The surface this nanobody covers lies where strands of the target run beside a helix and neighboring loops, offering a mix of nonpolar side chains, charges and backbone groups. The target is a hydroxymyristoyl-ACP dehydratase from a Gammaproteobacteria bacterium, and the sequence may be just one domain of it. All structures and binding outcomes here are model predictions, and experiments might show otherwise.

Target: MNNLPIELTAPIIVPRDHPSLADHFPSRPVAPGALVLDLMISAYLARFPQKKLVEIVVAKFLQPVAPAVVYTLTVSKGKNGSLVFKLLDANNHLLLTAAMRFEPR

Starting nanobody: QVQLVESGGGLVQPGGSLRLSCVDSRSSIGSSFVNWYRQAPGKERELVAALPLGGRTNYADSVKGRFTISRDNAKNTVYLQMRDLKPEDTAVYYCNLFPIGTNRWTPWGQGTQVTVSS

The predicted pose of the binder on its target:
């Protein structure tokens, strides 16, 4: 089902030289989930700076996120005023989904 | 410095068509995520169509089957082709780009007015 109202699409790229990657998986670098969530939240707030994050209701990490790869963030309306964040690869495979609540500052 | 320019709006009868254009002299269209938004009076700005570099185009439910987003890399231009226009499509339309490598959205342009009225 892909008829949910989408509020944002944006690229997400974890920089290859991000300091948080140095100690994580040196032979197969994988971005920490918290970093990926922060990048997704920052992309939303850069577009909607009048909002603030009040709650991450749920986050599901389904597949590893590699640095220097361009992923697609989609943000759509969910239930009860929450927003659904999805991170997708170039083949539309879902890597991460999260439900978050934002409010006016 | 105004960098992004939307054009192609106008007054059209219900059932009519318009093609909106979006140009940004500072950004490469071929390496940008592209969104079209619209804002009707008294309403929040809403996403209408999205064109990532890879992956699937996305459309709001209210415009699926009627609107098509595309890009022409040779002209560095993004289009929103609108068909079967309805009064509820009346709004100011804005395009917005996210160039890969800058990690930031282009500033909002002035937009282009679309009015669907009999």
């Amino acid at each position: 089902m892909n008829n949910l109202p989408i509020e944002l699409t944006a690229p997400i790229i974890v920089p290859r030289d991000h300091p948080s990657l140095a100690d994580h998986f040196p032979s197969r670098p994988v971005a920490p989930g918290a970093l990926v969530l922060d990048l997704m939240i920052s992309a939303y707030l850069a577009r909607f700076p009048q909002k603030k994050l009040v709650e991450i209701v749920v986050a599901k990490f389904l597949q590893p996120v590699a640095p220097a790869v361009v992923y697609t963030l989609t943000v759509s309306k969910g239930k009860n005023g929450s927003l659904v964040f999805k991170l997708l690869d170039a083949n539309n495979h879902l890597l991460l989904t999260a439900a978050m609540r934002f409010e006016p500052r | 410095q105004v960098q992004l320019v939307e054009s192609g709006g106008g007054l059209v009868q219900p059932g009519g068509s318009l093609r909106l254009s979006c140009v940004d002299s500072r950004s490469s269209i071929g390496s940008s995520f592209v969104n079209w938004y619209r804002q009707a009076p008294g309403k929040e700005r809403e996403l209408v169509a999205a064109l990532p570099l890879g992956g699937r185009t996305n459309y709001a439910d209210s415009v699926k089957g009627r609107f098509t987003i595309s890009r022409d890399n040779a002209k560095n231009t993004v289009y929103l082709q609108m068909r079967d226009l309805k009064p509820e499509d009346t709004a100011v339309y804005y395009c917005n780009l996210f160039p890969i490598g800058t990690n930031r959205w282009t500033p909002w342009g002035q937009g282009t007015q679309v009015t669907v009225s009999s």

Residues are numbered sequentially along each chain, not by an antibody scheme. Every change is in the binder, and CDR1, CDR2 and CDR3 are its variable loops. Each variant is built on and compared with the reference, the best design so far.

## Variant 1

Does the variant with Arg56Lys, Phe98Gln and Pro99Ile retain, exceed or fall short of the reference's predicted binding?

It falls short. Neither design can be placed reliably on the target, so contacts cannot explain the loss. The CDR2 change keeps a positive charge, while the CDR3 pair removes an aromatic ring and a backbone constraint.

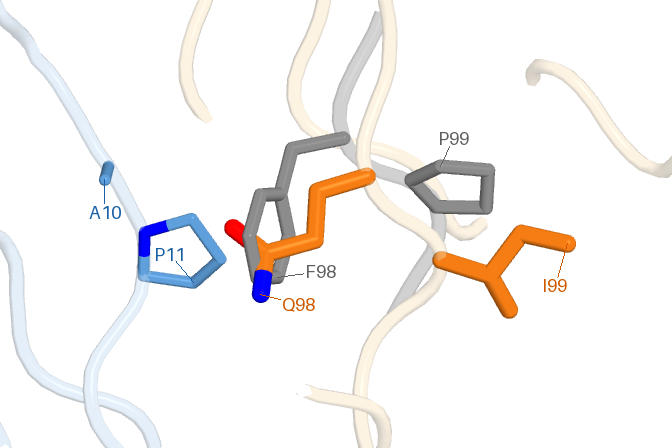
Phe98Gln and Pro99Ile are shown with target Ala10 and Pro11, with old side chains gray, new ones orange and target residues blue. In every panel, a dashed line is a polar contact in that particular model; the text follows the consensus of the predictions, so the two can differ.

## Variant 2

Going by predicted binding, would I regret ordering Phe33Met, Ala50Ile and Phe98Arg together?

Probably; it gets worse. CDR1 and CDR3 each give up a ring for a flexible chain, and CDR2 gains bulk. The binding position remains uncertain, and no single change can be blamed.

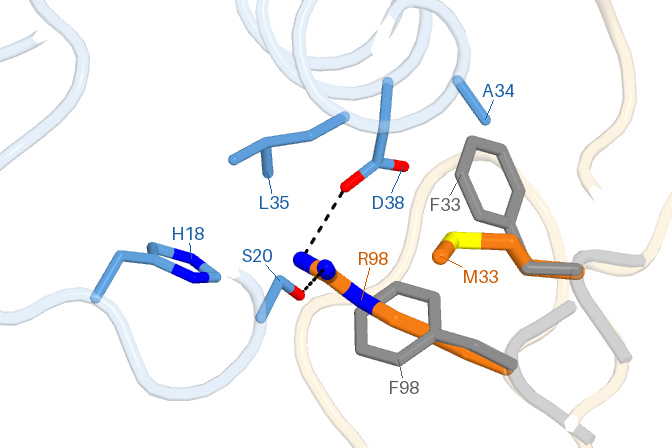
Phe33Met and Phe98Arg are shown with target His18, Ser20, Ala34, Leu35 and Asp38, with the old binder laid onto the new pose.

## Variant 3

What is the computed verdict on Phe98Gln alone?

Detrimental. A polar amide replaces a hydrophobic ring in CDR3. All three variants lacking that ring have fared worse, which suggests it helps the starting design, though there are no dependable contacts to show how.

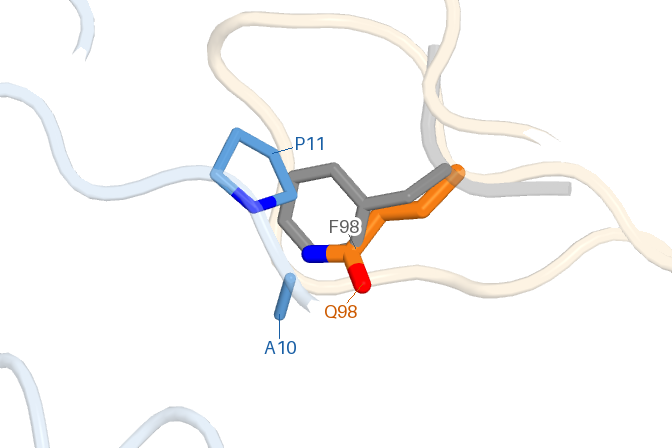
Phe98Gln is shown with target Ala10 and Pro11.

## Variant 4

May I ask whether Asn35Asp, Ala50Leu and Thr106Asp are bad news for predicted binding?

Yes, they are. CDR1 and CDR3 each gain a negative charge, and CDR2 a larger side chain. Unpaired charge or crowding could be costly, but the modelled complex is too uncertain to tell.

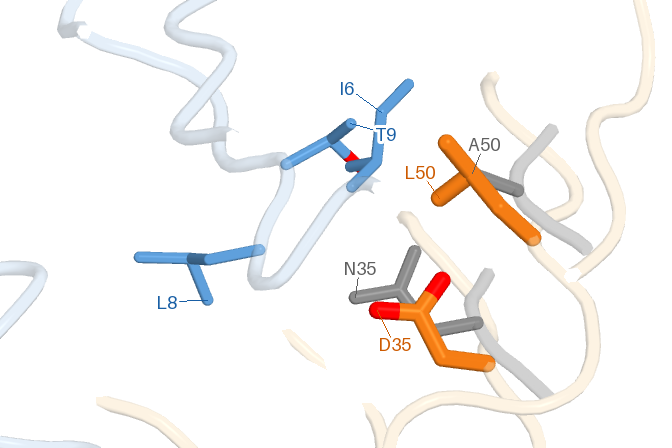
Ala50Leu and Asn35Asp are shown with target Ile6, Leu8 and Thr9.

## Variant 5

If Phe33Trp and Pro52Tyr were made, would you expect a stronger or weaker binder?

Weaker, by prediction. Both add aromatic bulk, in CDR1 and CDR2 respectively. Large rings need room to pack, and with the binder still unplaced, whether they find it is unknown.

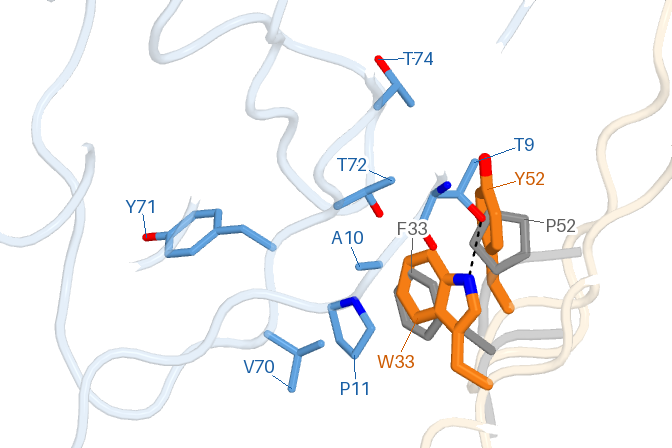
Phe33Trp and Pro52Tyr are shown with target Thr9, Ala10, Pro11, Val70, Tyr71 and Thr72.

## Variant 6

For predicted binding, is the variant with Pro52Phe, Phe98Tyr and Trp105Phe an upgrade or a downgrade?

A downgrade. CDR2 gains an aromatic ring, while CDR3 gains a hydroxyl and trades its indole for a smaller ring. No trustworthy contacts separate these effects.

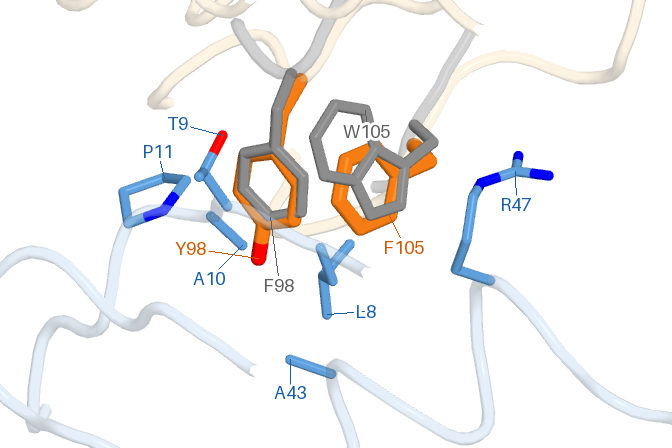
Trp105Phe and Phe98Tyr are shown with target Leu8, Thr9, Ala10, Pro11, Ala43 and Arg47.

## Variant 7

Does Arg56Leu retain, exceed or fall short of the reference's modelled binding?

It roughly retains it. This CDR2 position goes from charged to hydrophobic with little effect, suggesting that the starting design does not depend on the charge. The binder's placement stays unresolved, and the change is not kept.

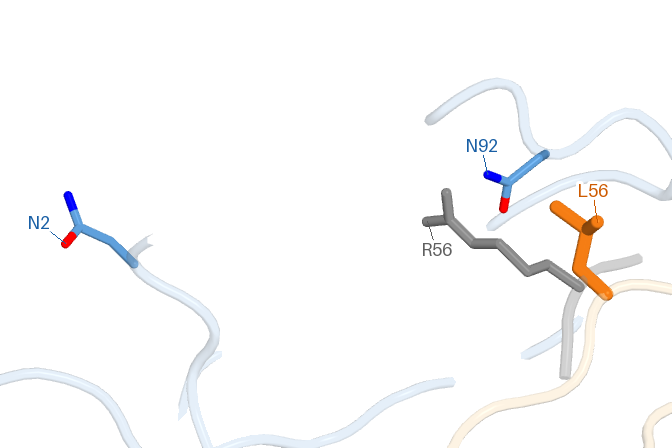
Arg56Leu is shown with target Asn2 and Asn92.

## Variant 8

Is Ile100Leu something I'd regret ordering, as far as predicted binding goes?

Not really; it is about the same. The change moves a branch point in a CDR3 side chain while preserving size and hydrophobicity. No reliable interface emerges, and Ile100 stays.

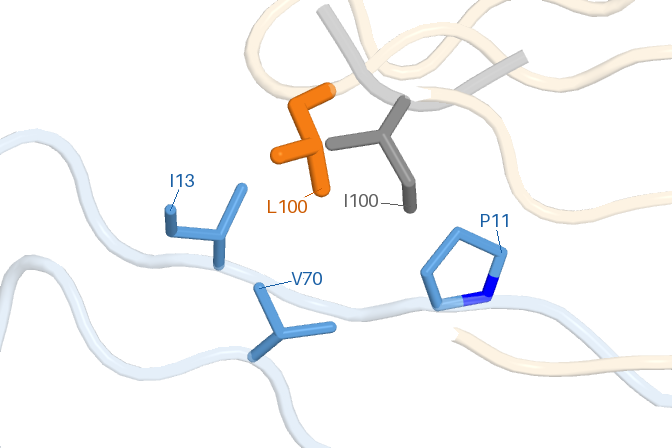
Ile100Leu is shown with target Pro11, Ile13 and Val70.

## Variant 9

What is the predicted verdict on Phe33Asp?

Detrimental. A small, charged side chain replaces the CDR1 ring. Losing nonpolar surface is a plausible cause, although no firm contacts are available to support it.

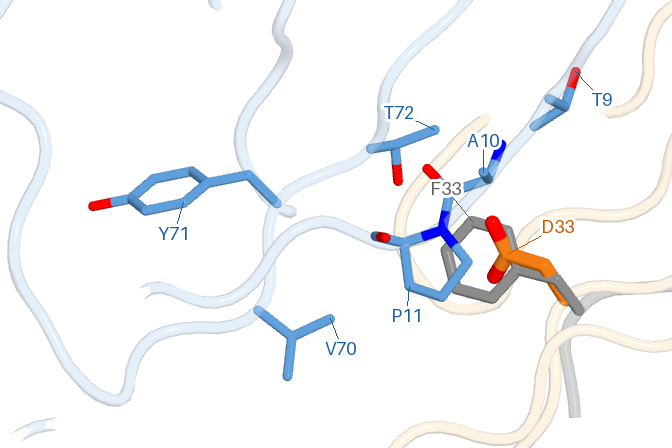
Phe33Asp is shown with target Thr9, Ala10, Pro11, Val70, Tyr71 and Thr72.

## Variant 10

If you don't mind my asking, is Phe33Leu bad news for modelled binding?

Yes, it is. Leucine keeps this CDR1 position hydrophobic, so that property alone seems insufficient. Methionine and tryptophan also appear here in poorer variants, though alongside other changes. Phenylalanine's size and flat shape may matter, an inference made without a settled complex.

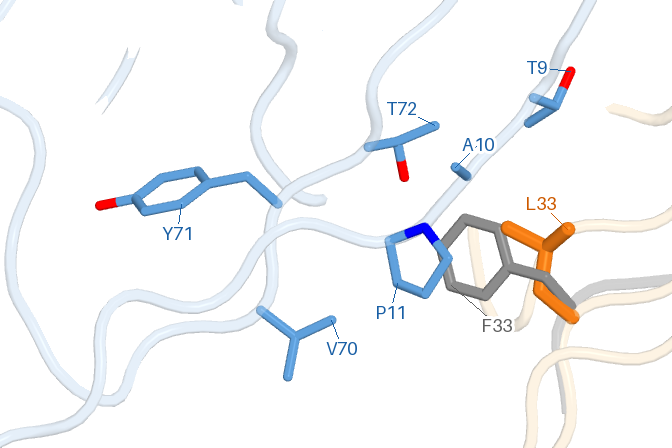
Phe33Leu is shown with target Thr9, Ala10, Pro11, Val70, Tyr71 and Thr72.

## Variant 11

With Arg56Gln, would you call the predicted binder stronger or weaker?

Neither; it is comparable to before. Like leucine, glutamine removes this CDR2 charge at no clear cost and leaves the placement uncertain. The starting design remains the reference.

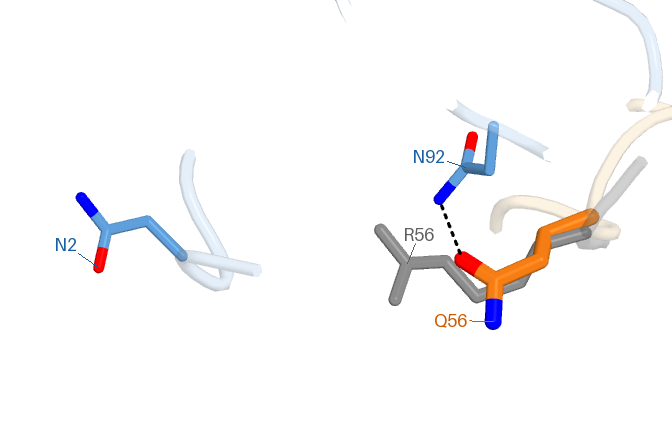
Arg56Gln is shown with target Asn2 and Asn92.

## Variant 12

Is Trp105Gly an upgrade or a downgrade for computed binding?

An upgrade, and it becomes the reference. The binder now takes a credible position, with Gly105 in CDR3 only grazing target Arg47. So light a touch hardly explains the gain. More likely, removing the large side chain relieves crowding, or glycine's flexibility lets the loop settle against the target.

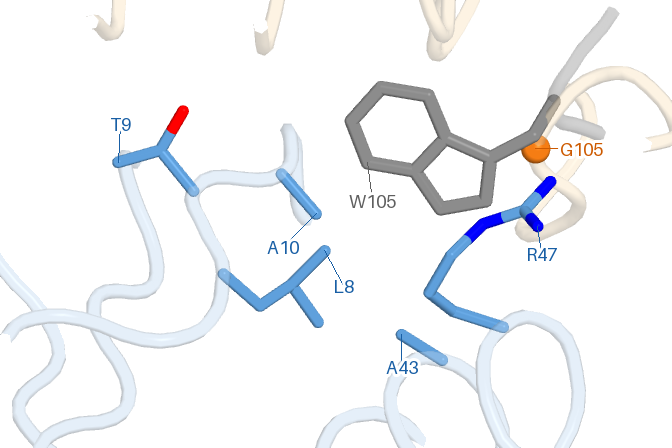
Trp105Gly is shown with target Leu8, Thr9, Ala10, Ala43 and Arg47.

## Variant 13

Does the variant with Pro52Ile and Ile100Val retain, exceed or fall short of the reference's predicted binding?

It exceeds it by a wide margin, and both changes carry forward. In CDR2, Pro52 only brushes target Thr72, whereas Ile52 rests against target Thr9. In CDR3, the smaller Val100 keeps the contacts Ile100 makes with target Pro11 and Val70.

Elsewhere, binder Leu53 comes to pack against target Val70 and Ala90, and binder Arg56 hydrogen-bonds to the Ala90 backbone. Binder Asn58 loses contact with target Ile6. CDR2 appears better seated, perhaps because a branched side chain suits threonine's methyl group, but neither change is tested alone.

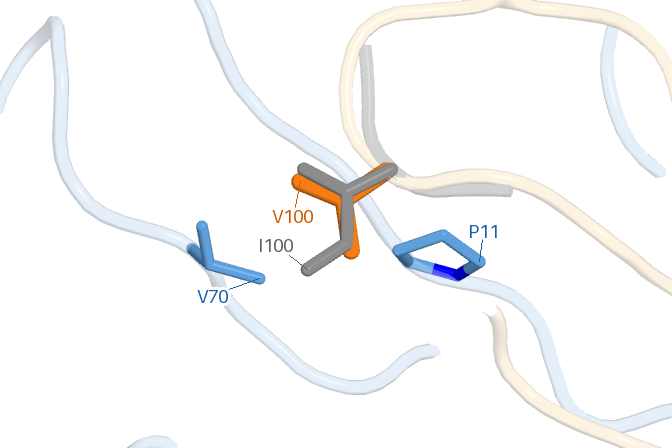
Ile100Val is shown with target Pro11 and Val70.

## Variant 14

On this reference, would I regret ordering Phe98Gln, judging by predicted binding?

Probably; it gets worse. Phe98 in CDR3 lies against target Ala10, Pro11 and Ala43. Gln98 keeps Ala10 and Pro11 but loses Ala43 on the helix. In this setting, the ring seems to fill the nonpolar space between strand and helix better than an amide does, so Phe98 stays.

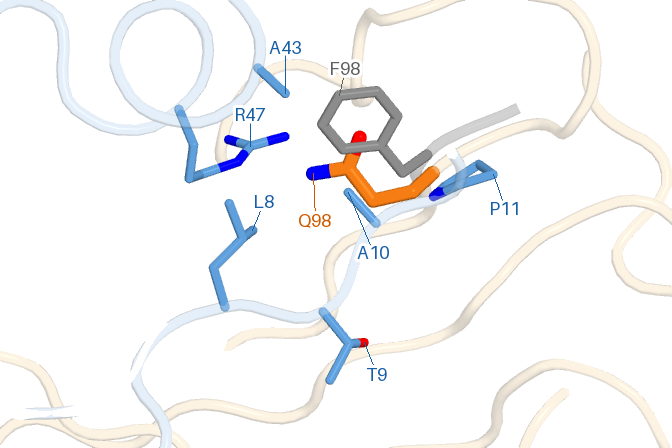
Phe98Gln is shown with target Leu8, Thr9, Ala10, Pro11, Ala43 and Arg47.

## Variant 15

What is the modelled verdict on Asn35His, Leu53Trp and Arg56Glu together?

Strongly detrimental. His35 in CDR1 preserves the hydrogen bonds that Asn35 makes to target Thr9, including its backbone. In CDR2, however, Trp53 finds no lasting contact where Leu53 covers target Val70 and Ala90. Glu56 gives up the bond to the Ala90 backbone and merely skims target Asn92.

Binder Ala50 and Ile52 also come off Thr9, and binder Asn96 loses its hydrogen bond to target Arg47. New polar links from binder Tyr37, Glu44 and Asn103 to target Arg47, Lys51 and Ile13, respectively, do not compensate. The pattern suggests that CDR2 is dislodged, though the responsible change is not isolated. None is kept.

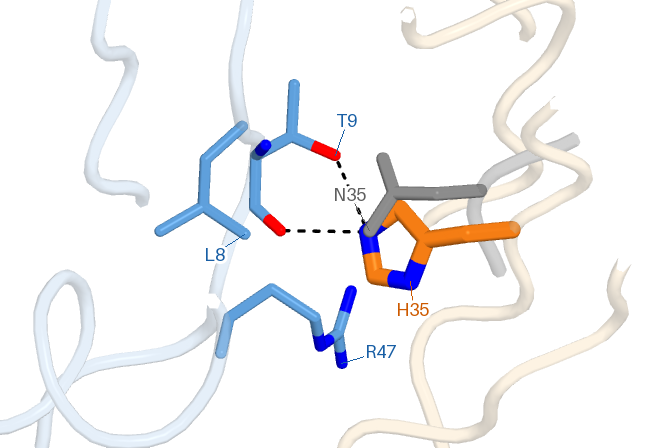
Asn35His is shown with target Leu8, Thr9 and Arg47.

## Variant 16

May I ask whether Arg56Lys with Phe98Gln is bad news for predicted binding?

No, it is neither good nor bad. Lys56 keeps CDR2's hydrogen bond to the backbone of target Ala90, which either positive side chain can donate. Gln98 holds on to target Ala10 but loses Pro11 and Ala43, and binder Asp61 gains a hydrogen bond to target Asn3. Since Phe98Gln alone is worse, the lysine may offset it, though the contacts do not clearly show how. The reference is unchanged.

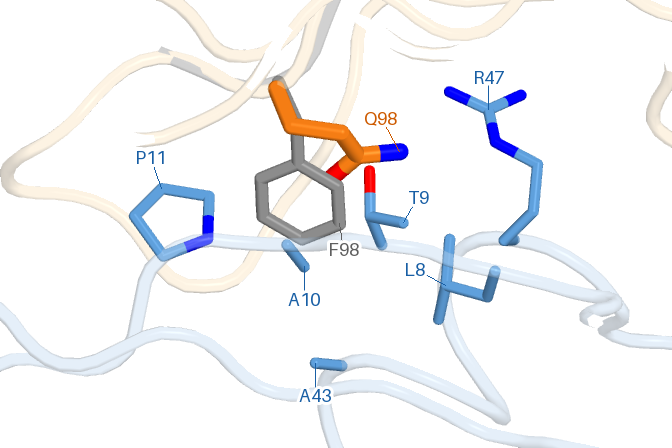
Phe98Gln is shown with target Leu8, Thr9, Ala10, Pro11, Ala43 and Arg47.

## Variant 17

If Asn96Asp, Phe98Gln and Thr106Ala were made, would you expect a stronger or weaker binder?

Much stronger, by prediction, and all three CDR3 changes are kept. Asn96 hydrogen-bonds to and packs against target Arg47; Asp96 forms a salt bridge with it. Ala106 keeps Thr106's hydrogen bond to Arg47, which uses the binder's backbone and so needs no hydroxyl. Gln98 again keeps only target Ala10, while binder Ile52 adds contact with target Thr72.

Pairing an acid with the arginine is a plausible source of the gain, but no variant isolates it. Phe98Gln, harmful alone, may simply be tolerated in this company.

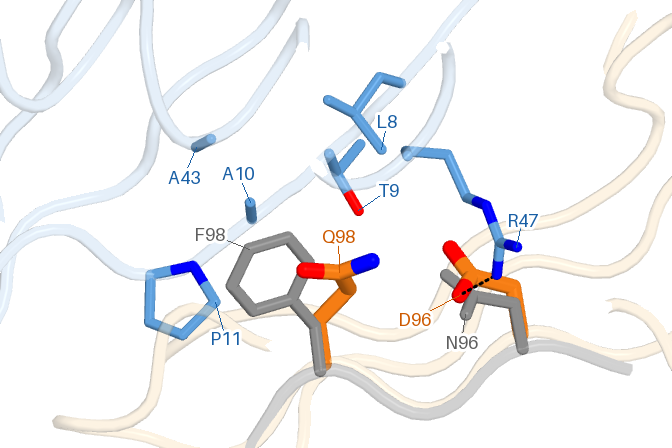
Phe98Gln and Asn96Asp are shown with target Leu8, Thr9, Ala10, Pro11, Ala43 and Arg47.

## The resulting design

Variant 17 is the best overall, with a confidently modelled interface and predicted binding far better than the start's. It carries Pro52Ile, Asn96Asp, Phe98Gln, Ile100Val, Trp105Gly and Thr106Ala.

Final nanobody: QVQLVESGGGLVQPGGSLRLSCVDSRSSIGSSFVNWYRQAPGKERELVAALILGGRTNYADSVKGRFTISRDNAKNTVYLQMRDLKPEDTAVYYCDLQPVGTNRGAPWGQGTQVTVSS

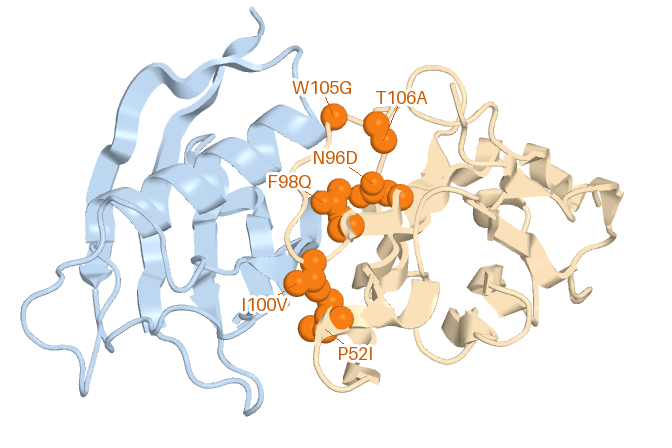
The whole final complex is shown with the target pale blue, the binder pale orange and the side chains that differ from the start as orange spheres.

## What this target wants

The predictions favor nonpolar cover over the target's strands, together with a well-placed hydrogen-bonding side chain. Binder Phe33 spans target Thr9, Ala10, Pro11 and Thr72, while binder Asn35 hydrogen-bonds to Thr9. Modest aliphatic side chains complete the cover: Ala50 and Ile52 on target Thr9, Leu53 on target Val70, Tyr71 and Ala90, and Val100 on target Pro11 and Val70.

At the helix, they favor surrounding target Arg47 with an acid at binder position 96, the backbone of position 106 and the framework ring of Trp108, with glycine at 105. Other framework residues contribute too: Tyr37 hydrogen-bonds to the backbone of target Glu7, Leu47 lies on target Ile6, Glu7 and Leu8, and Glu44 forms a salt bridge with target Lys77.

Binder position 56, which ends up against target Asn92, tolerates leucine or glutamine in the starting design. Position 98 depends on context, preferring phenylalanine when changed alone but accepting glutamine in some combinations. The predictions argue against replacing Phe33 or keeping tryptophan at 105. More tentatively, since these changes come only in groups, they discourage larger side chains at 50, aromatic ones at 52 and 53, and an acid at 56.